A nanobody against a bacterial P-II nitrogen regulator

A lone arginine, amid acidic and nonpolar side chains, marked a mostly helical patch on the target, a bacterial P-II family nitrogen regulator. All structures and outcomes described here were computed, not measured, and may not reflect real binding.

The target sequence was: MASSENPEAAAPAPDTDLWMVVAIIQPFRLDAVTLALEAIGGFGGMTVSDCRGFGRGKVAARLAGGPRDGDRREGTDVVDFKTKTRIDIAVAGRDQADLVVETVARAAHTGRLGDGKIFLFPLARAVRVRTSEEDERAL

The starting binder, a nanobody, was: EVQLVESGGGVVQPGGSLRLSCVASRIDIGKYSFAWYRQTPGNQRDWLATISPKGNTAYADSVKGRFTVSRDNAKNTVYLQMNSLRPEDTALYYCRDVFLGYWGQGTLVTVSS

Predicted starting complex, target first:
């Protein structure tokens, strides 16, 4: 039954103990996050991207804004994407990954709408392009 | 002003153990991550271990399995238990508040015969 027709049971994601942390944060918090990550040690680097996000922020933020507040009707409103910063951090070891997540969350926190989100993904494989080193050695 | 005071350093033979303490004042260690570093003359400070407010820990490969970071929030103190010490562990050891970036003064550990 499960052993013959369950392909996930036969080939689960490799247990590399490699993780990708993806954080979507407010751009002005990038410097604080970067400093905090550098200070925890064991940090191999990060990739930073500019992006835009749509949040489901409360009407209060809309009421403080300009002419678009009256246009936020369902089906007819223009979506107003907000500038965000995306940070990608590959990490070996779940303990290090959890530390990175906590560090980013604390450093990016303001307590207001739009603080962002952090996601943690298992990685099946990592390869350093220059050397062909794999997995932990690629990081 | 935040103050971090390391203690517990000394001279120990290879294979020995020491426990370092970092007593913090004017900062609640339960709210911030703290890290241990060490430094030999002429070199950058090397990261060793970090402990977060939630108790998440991480270690440098060179000390994993030999060193343990912990804390006692009631005493506002962070610890580094160092076991199976080797001559290459000889260094000045520092405690650091990760988020605010404050450093302690350091405590010297010498591992020699």
């Amino acid at each position: 039954m499960a052993s013959s027709e369950n392909p996930e049971a036969a080939a689960p994601a490799p247990d590399t103990d490699l993780w990708m942390v993806v954080a979507i944060i407010q751009p002005f918090r990038l410097d604080a996050v970067t400093l905090a990550l550098e200070a925890i040690g064991g940090f191999g680097g990060m990739t930073v991207s500019d992006c835009r996000g749509f949040g489901r922020g409360k009407v209060a933020a809309r009421l403080a804004g300009g002419p678009r507040d009256g246009d936020r009707r369902e089906g007819t409103d223009v979506v107003d994407f907000k500038t965000k910063t995306r940070i990608d951090i590959a990490v070996a070891g779940r303990d290090q990954a959890d530390l990175v997540v906590e560090t980013v969350a604390r450093a990016a926190h303001t307590g207001r709408l739009g603080d962002g989100k952090i996601f943690l993904f298992p990685l099946a494989r990592a390869v350093r392009v220059r050397t062909s080193e794999e997995d932990e050695r690629a990081l | 002003e935040v103050q971090l005071v390391e203690s517990g350093g000394g001279v120990v033979q290879p294979g020995g153990s020491l426990r370092l303490s970092c007593v913090a004042s004017r900062i609640d260690i339960g709210k911030y991550s703290f890290a241990w570093y060490r430094q030999t003359p002429g070199n950058q400070r090397d990261w060793l271990a970090t402990i977060s407010p939630k108790g998440n820990t991480a270690y440098a490969d060179s000390v994993k399995g030999r060193f343990t970071v912990s804390r006692d929030n009631a005493k506002n103190t962070v610890y580094l238990q160092m076991n199976s010490l080797r001559p290459e562990d000889t260094a000045l050891y520092y405690c650091r508040d990760v988020f605010l970036g404050y450093w302690g003064q350091g405590t010297l550990v010498t591992v020699s015969s």

Residues are numbered sequentially along each chain, not by an antibody scheme. The model could not place the starting binder reliably on the target.

The first mutant had aspartate in place of Ser52 and isoleucine in place of Pro53, both in the binder's CDR2 loop, plus arginine in place of Phe99 in CDR3; it was predicted to underperform the starting design. Neither had a dependable binding position, so contacts could not explain the difference. The starting design was retained.

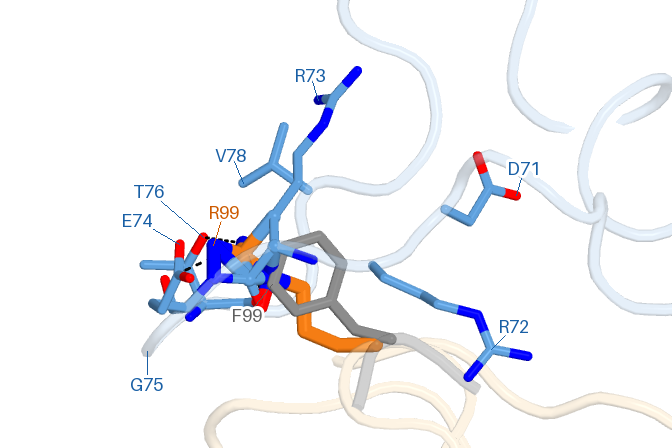
Arginine (orange) in place of Phe99 (gray), with the old binder overlaid on the new pose and target residues Asp71 to Thr76 and Val78 in blue. In every panel, a dashed line is a polar contact in that particular model; a bond that most other predictions lack is treated as absent in the text.

The model estimated that asparagine in place of Thr57, in CDR2, greatly boosted binding. The binder now sat in a well-defined position, with CDR2 against the target helix carrying Leu99 and Glu102. Asn57 itself only grazed target Asp95, too little to explain so large a gain. This mutant became the best design so far.

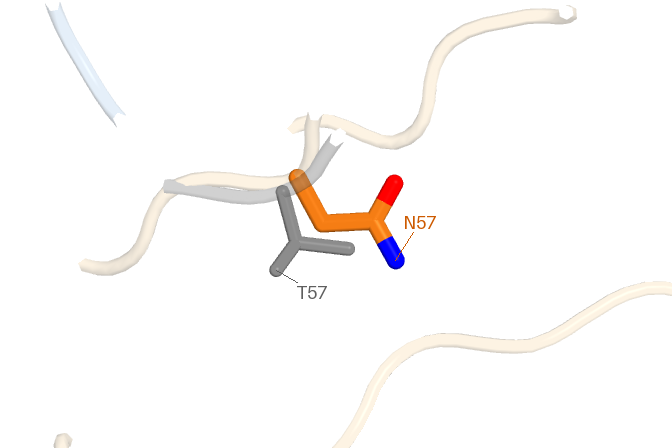
Asparagine in place of Thr57, with no target residue near enough to be drawn.

Leucine in place of Lys54, with aspartate in place of both Asn56 and Asn57, was predicted to be very unfavorable for binding. In CDR2, Lys54 had rested against target Glu102 and hydrogen-bonded to it through the backbone, while Asn56 had bonded to the same glutamate and lain against Asp98 and Leu99. The mutant could not be placed reliably and was dropped. New negative charges facing an acidic helix were a plausible cause, though no single mutation could be blamed.

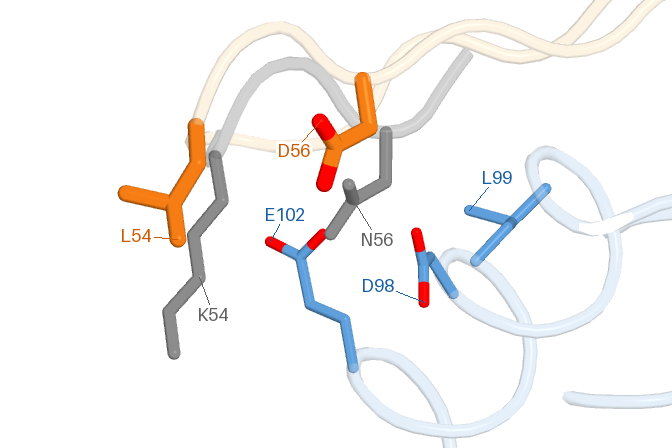
Aspartate in place of Asn56 and leucine in place of Lys54, overlaid on the earlier pose beside target Asp98, Leu99 and Glu102.

Versus the best design so far, the mutant with glycine in place of Ala58, in CDR2, was predicted to be the weaker binder. Alanine had packed against target Gln96, whereas glycine only brushed Gln96 and Leu99. Binder Pro53 gained contact with target Arg106, but this apparently did not make up for a lost methyl group and a more flexible backbone. Alanine stayed.

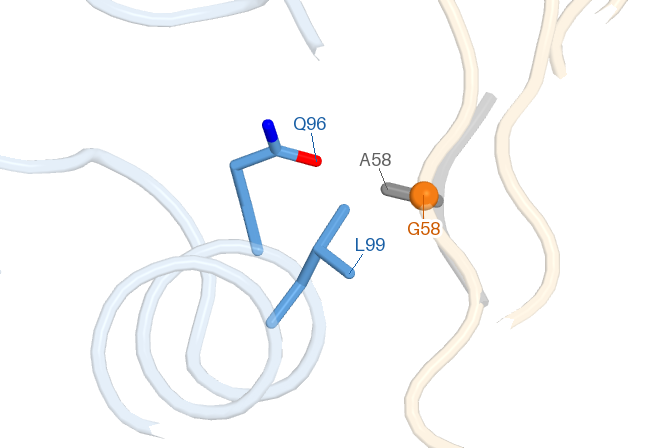
Glycine in place of Ala58, with target Gln96 and Leu99.

With lysine in place of Pro53, tyrosine in place of Asn56 and methionine in place of Val98, the binder's modelled hold on the target loosened sharply. In CDR2, Pro53 had skimmed target Glu102 and Asn56 had hydrogen-bonded to it; in CDR3, Val98 had nestled against target Ala36, Ala39 and Ile40. No convincing arrangement remained. Each new side chain was larger, so crowding was possible, but their effects could not be separated. The mutant was discarded.

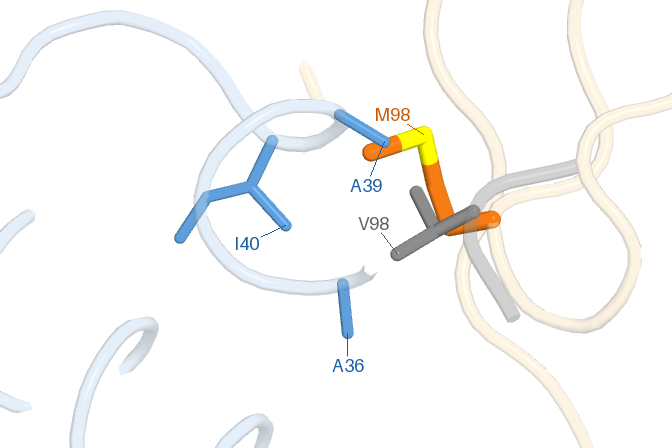
Methionine in place of Val98, overlaid on the earlier pose beside target Ala36, Ala39 and Ile40.

As for asparagine in place of Pro53 alone, this mutant was expected to bind far more loosely. It had no settled position, although proline had made only glancing contact with target Glu102. That contact hardly explained the loss. Because proline's ring restricts the backbone, it may instead have held CDR2 in a shape that let its neighbors reach the target. Proline was kept.

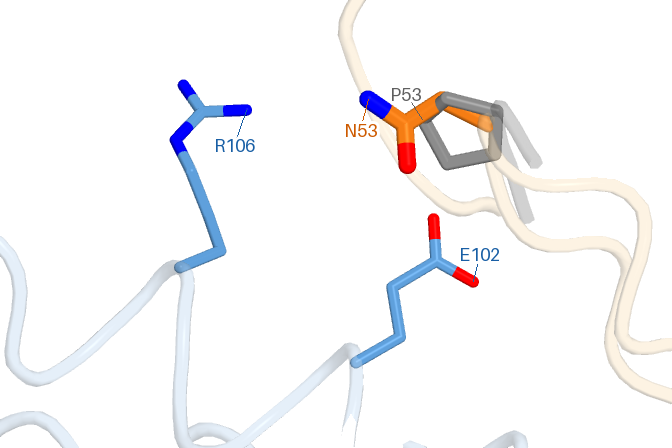
Asparagine in place of Pro53, overlaid on the earlier pose beside target Glu102 and Arg106.

Lysine in place of Ser52, in CDR2, was assessed next, and the binder was predicted to fall far short of the best design so far. Serine had hydrogen-bonded to target Glu102; with lysine, the model found no trustworthy fit. A positive charge might seem a natural partner for glutamate, but the long side chain probably could not occupy a space suited to a short one. Serine remained.

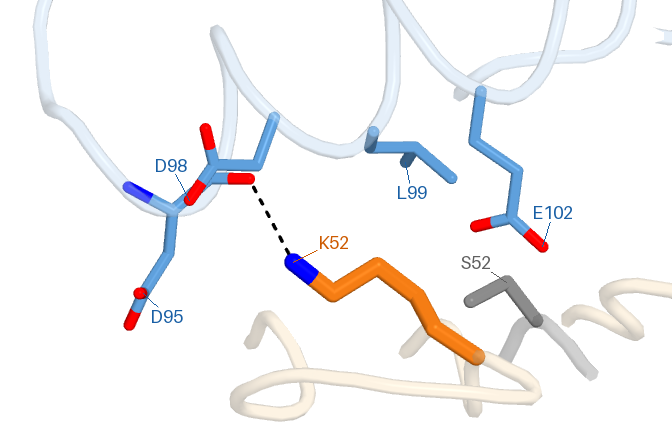
Lysine in place of Ser52, with target Asp95, Asp98, Leu99 and Glu102.

The model estimated that arginine in place of Thr50, also in CDR2, greatly diminished binding. Threonine had hydrogen-bonded to the backbone of target Ile40 while packing against Ile40 and Leu99, a double role suited to a side chain with both a hydroxyl and a methyl group. The mutant's placement was uncertain, perhaps because arginine was too long and too highly charged for this nonpolar spot. It was not carried forward.

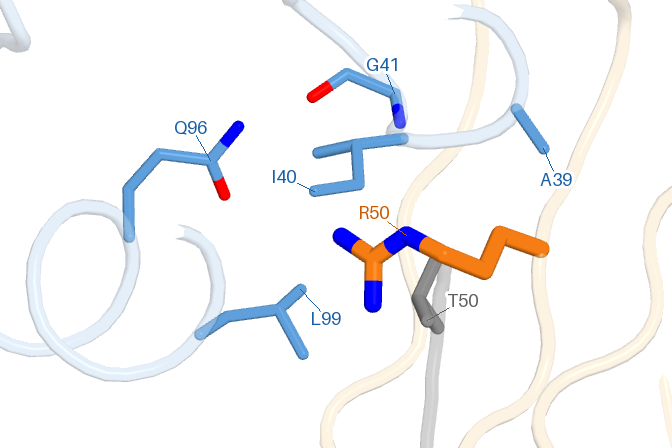
Arginine in place of Thr50, with target Ala39, Ile40, Gly41, Gln96 and Leu99.

Asparagine in place of Ser52 was computed to be strongly unfavorable for binding. Asparagine could in principle have supplied serine's hydrogen bond to target Glu102, yet the binder lost its defined position. Together with the lysine result, this suggested that small size mattered here as well as the ability to donate a hydrogen bond. Serine again stayed.

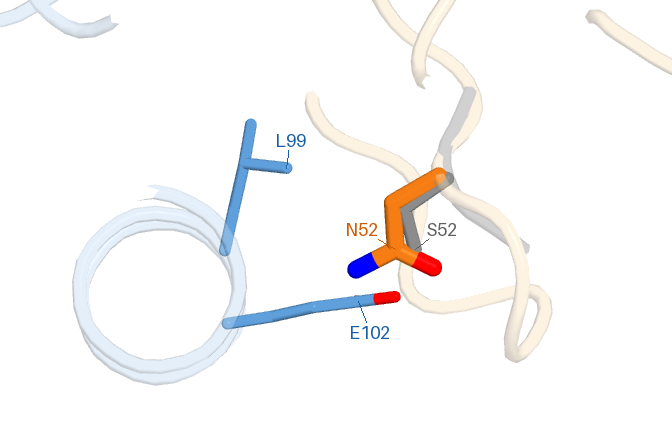
Asparagine in place of Ser52, overlaid on the earlier pose beside target Leu99 and Glu102.

Compared with the best design so far, the mutant with phenylalanine in place of Ser33, in CDR1, was predicted to be the stronger binder. Serine had made no consistent contact, whereas the ring reached target Ile40, Leu99, Glu102 and Arg106. Binder Phe99 also gained packing against target Ala39 and Ile40. In exchange, binder Tyr37 lost its hydrogen bond to the target's Ala39 backbone, and binder Trp47 and Val98 lost packing against Ile40 and Ala36, respectively. The ring probably filled a gap, covering nonpolar residues and the carbon stems of charged ones. Phe33 was carried forward alongside Asn57.

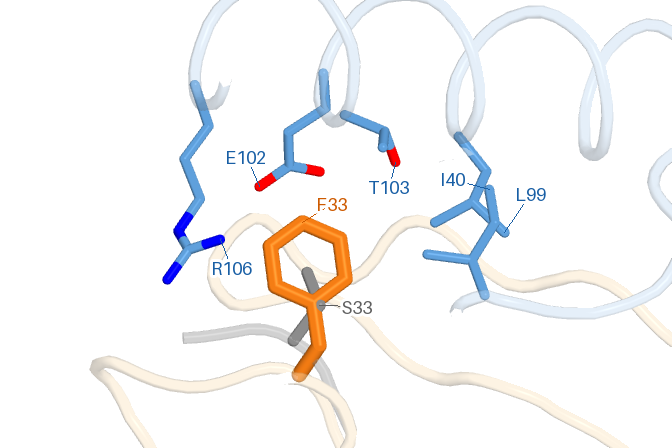
Phenylalanine in place of Ser33, with target Ile40, Leu99, Glu102, Thr103 and Arg106.

With tyrosine in place of Asn56, threonine in place of Asn57 and glutamate in place of Leu100, the predicted hold on the target tightened. Tyr56 gave up asparagine's hydrogen bond to target Glu102 but extended its packing beyond Asp98 and Leu99 to Asp95. Where Asn57 had only brushed the helix, the restored Thr57 hydrogen-bonded to target Asp95 through both backbone and side chain. In CDR3, Leu100 had lacked a lasting contact, and Glu100 just reached target Arg106. A potentially repulsive approach between binder Asp61 and target Glu136 also disappeared. Closer engagement of Asp95 may have helped, but no mutation could be credited alone. All three were kept, including a threonine that had fared far worse than asparagine among different neighbors.

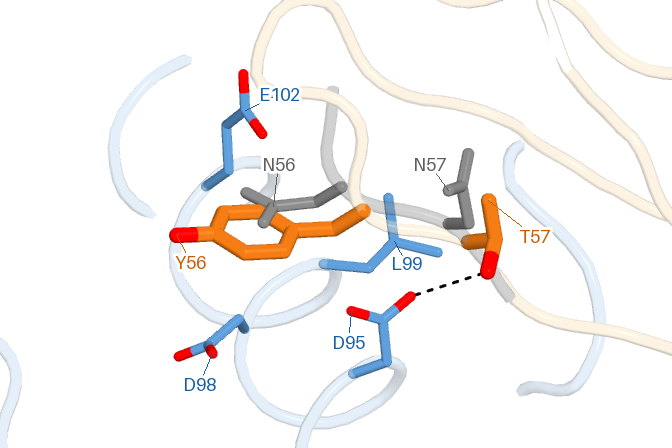
Tyrosine in place of Asn56 and threonine in place of Asn57, with target Asp95, Asp98, Leu99 and Glu102.

Given aspartate in place of Tyr56, the binder was expected to bind much more loosely. The ring had lain across target Asp95, Asp98 and Leu99, and with aspartate no reliable complex emerged. The mutation probably both removed packing surface and set a negative charge against acidic residues, in line with the earlier mutant that contained Asp56. Tyrosine was retained.

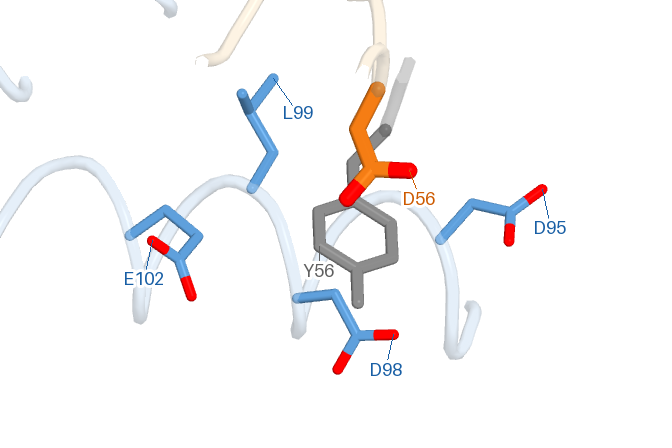
Aspartate in place of Tyr56, with target Asp95, Asp98, Leu99 and Glu102.

Tryptophan in place of Tyr56, asparagine in place of Phe99 and threonine in place of Glu100 were assessed together; in the model, the binder greatly underperformed the best design so far. Besides the tyrosine's packing, this set disturbed CDR3, where Phe99 had covered target Ala36, Ala39, Ile40 and Arg106, and Glu100 had lightly touched Arg106. The mutant had no clear position and was dropped. Replacing a ring on a largely nonpolar patch with a small amide was a plausible cause, though the other mutations may have contributed.

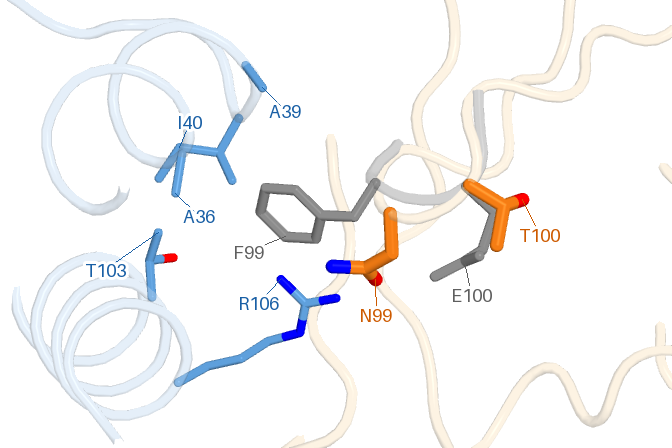
Asparagine in place of Phe99 and threonine in place of Glu100, overlaid on the earlier pose beside target Ala36, Ala39, Ile40, Thr103 and Arg106.

The model estimated that threonine in place of Tyr56 diminished binding by a wide margin. Threonine still packed against target Asp98 and Leu99 and added a hydrogen bond to Glu102, but no longer covered Asp95. Elsewhere, binder Tyr37 regained its bond to the target's Ala39 backbone, and Trp47 and Val98 settled against target Ile40 as Phe33 left it. Binder Lys54 and Thr57 lost their backbone hydrogen bonds to target Glu102 and Asp95, respectively. Tyrosine therefore seemed to help seat the whole loop in this design, and it stayed.

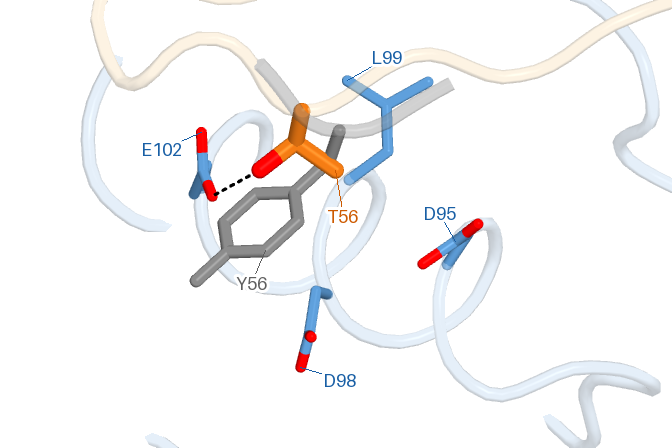
Threonine in place of Tyr56, with target Asp95, Asp98, Leu99 and Glu102.

Arginine in place of Phe33 was predicted to be highly unfavorable for binding. Phenylalanine had bridged target Ile40, Leu99, Glu102 and Arg106, whereas the mutant could not be positioned with confidence. Arginine might have paired with Glu102, but burying its charge against nonpolar residues, close to the positive Arg106, probably cost more. Phenylalanine was kept.

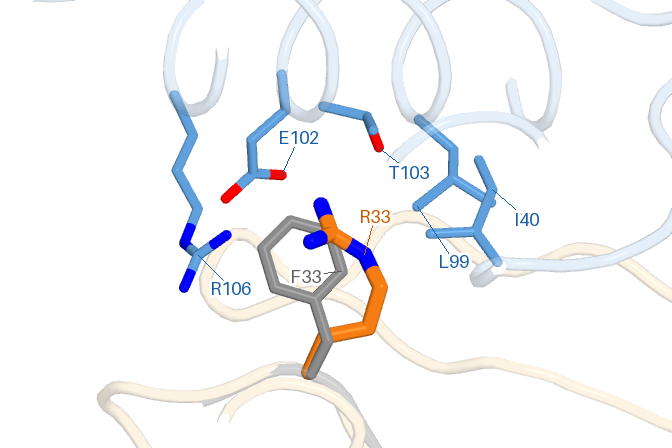
Arginine in place of Phe33, overlaid on the earlier pose beside target Ile40, Leu99, Glu102, Thr103 and Arg106.

Versus the best design so far, the mutant with serine in place of Ala58 was predicted to bind about equally well. Serine packed against target Gln96 just as alanine had. Both have the side-chain carbon that glycine lacks, which was probably enough here. With no clear gain, alanine remained.

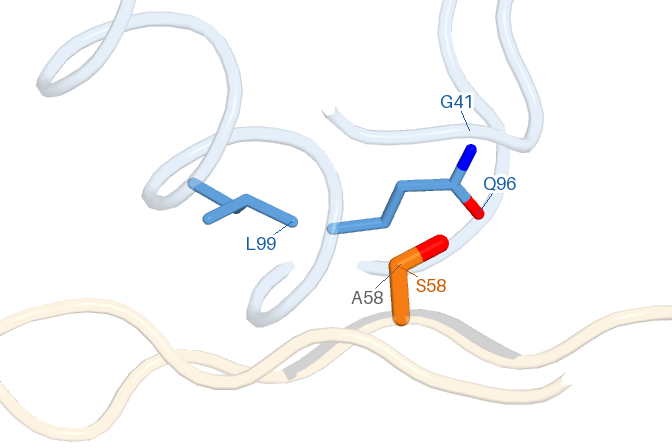
Serine in place of Ala58, with target Gly41, Gln96 and Leu99.

The best design overall had phenylalanine in place of Ser33, tyrosine in place of Asn56 and glutamate in place of Leu100, with position 57 back at its original threonine. It had a confidently modelled interface and was predicted to bind far better than the start.

Its sequence was: EVQLVESGGGVVQPGGSLRLSCVASRIDIGKYFFAWYRQTPGNQRDWLATISPKGYTAYADSVKGRFTVSRDNAKNTVYLQMNSLRPEDTALYYCRDVFEGYWGQGTLVTVSS

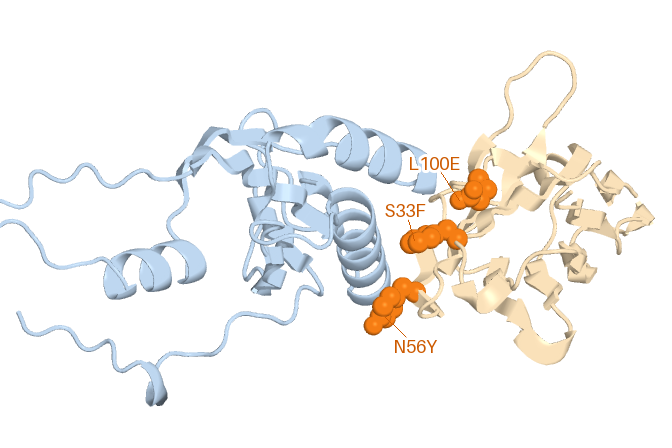
The whole final complex, with the target in pale blue, the binder in pale orange and side chains that differ from the start as orange spheres.

The predictions favored a binder that covered the target's nonpolar surface with aromatic rings: Phe33 over Ile40 and Leu99, Phe99 over Ala36, Ala39 and Ile40, both also against Arg106, and Tyr56 along Asp95, Asp98 and Leu99. Around these they favored short hydrogen-bonding side chains, with binder Thr50 at the target's Ile40 backbone, Ser52 at Glu102 and, in the final setting, Thr57 at Asp95. Proline suited binder position 53, and alanine or serine suited 58. Framework Trp47, the Lys54 backbone and Val98 completed the binder's interface, while the value of Glu100 was never isolated. The predictions argued against arginine at 33 or 50, lysine or asparagine at 52, asparagine at 53, aspartate or threonine at 56, and glycine at 58. Acidic as the site was, close fit appeared to count for more than added positive charge.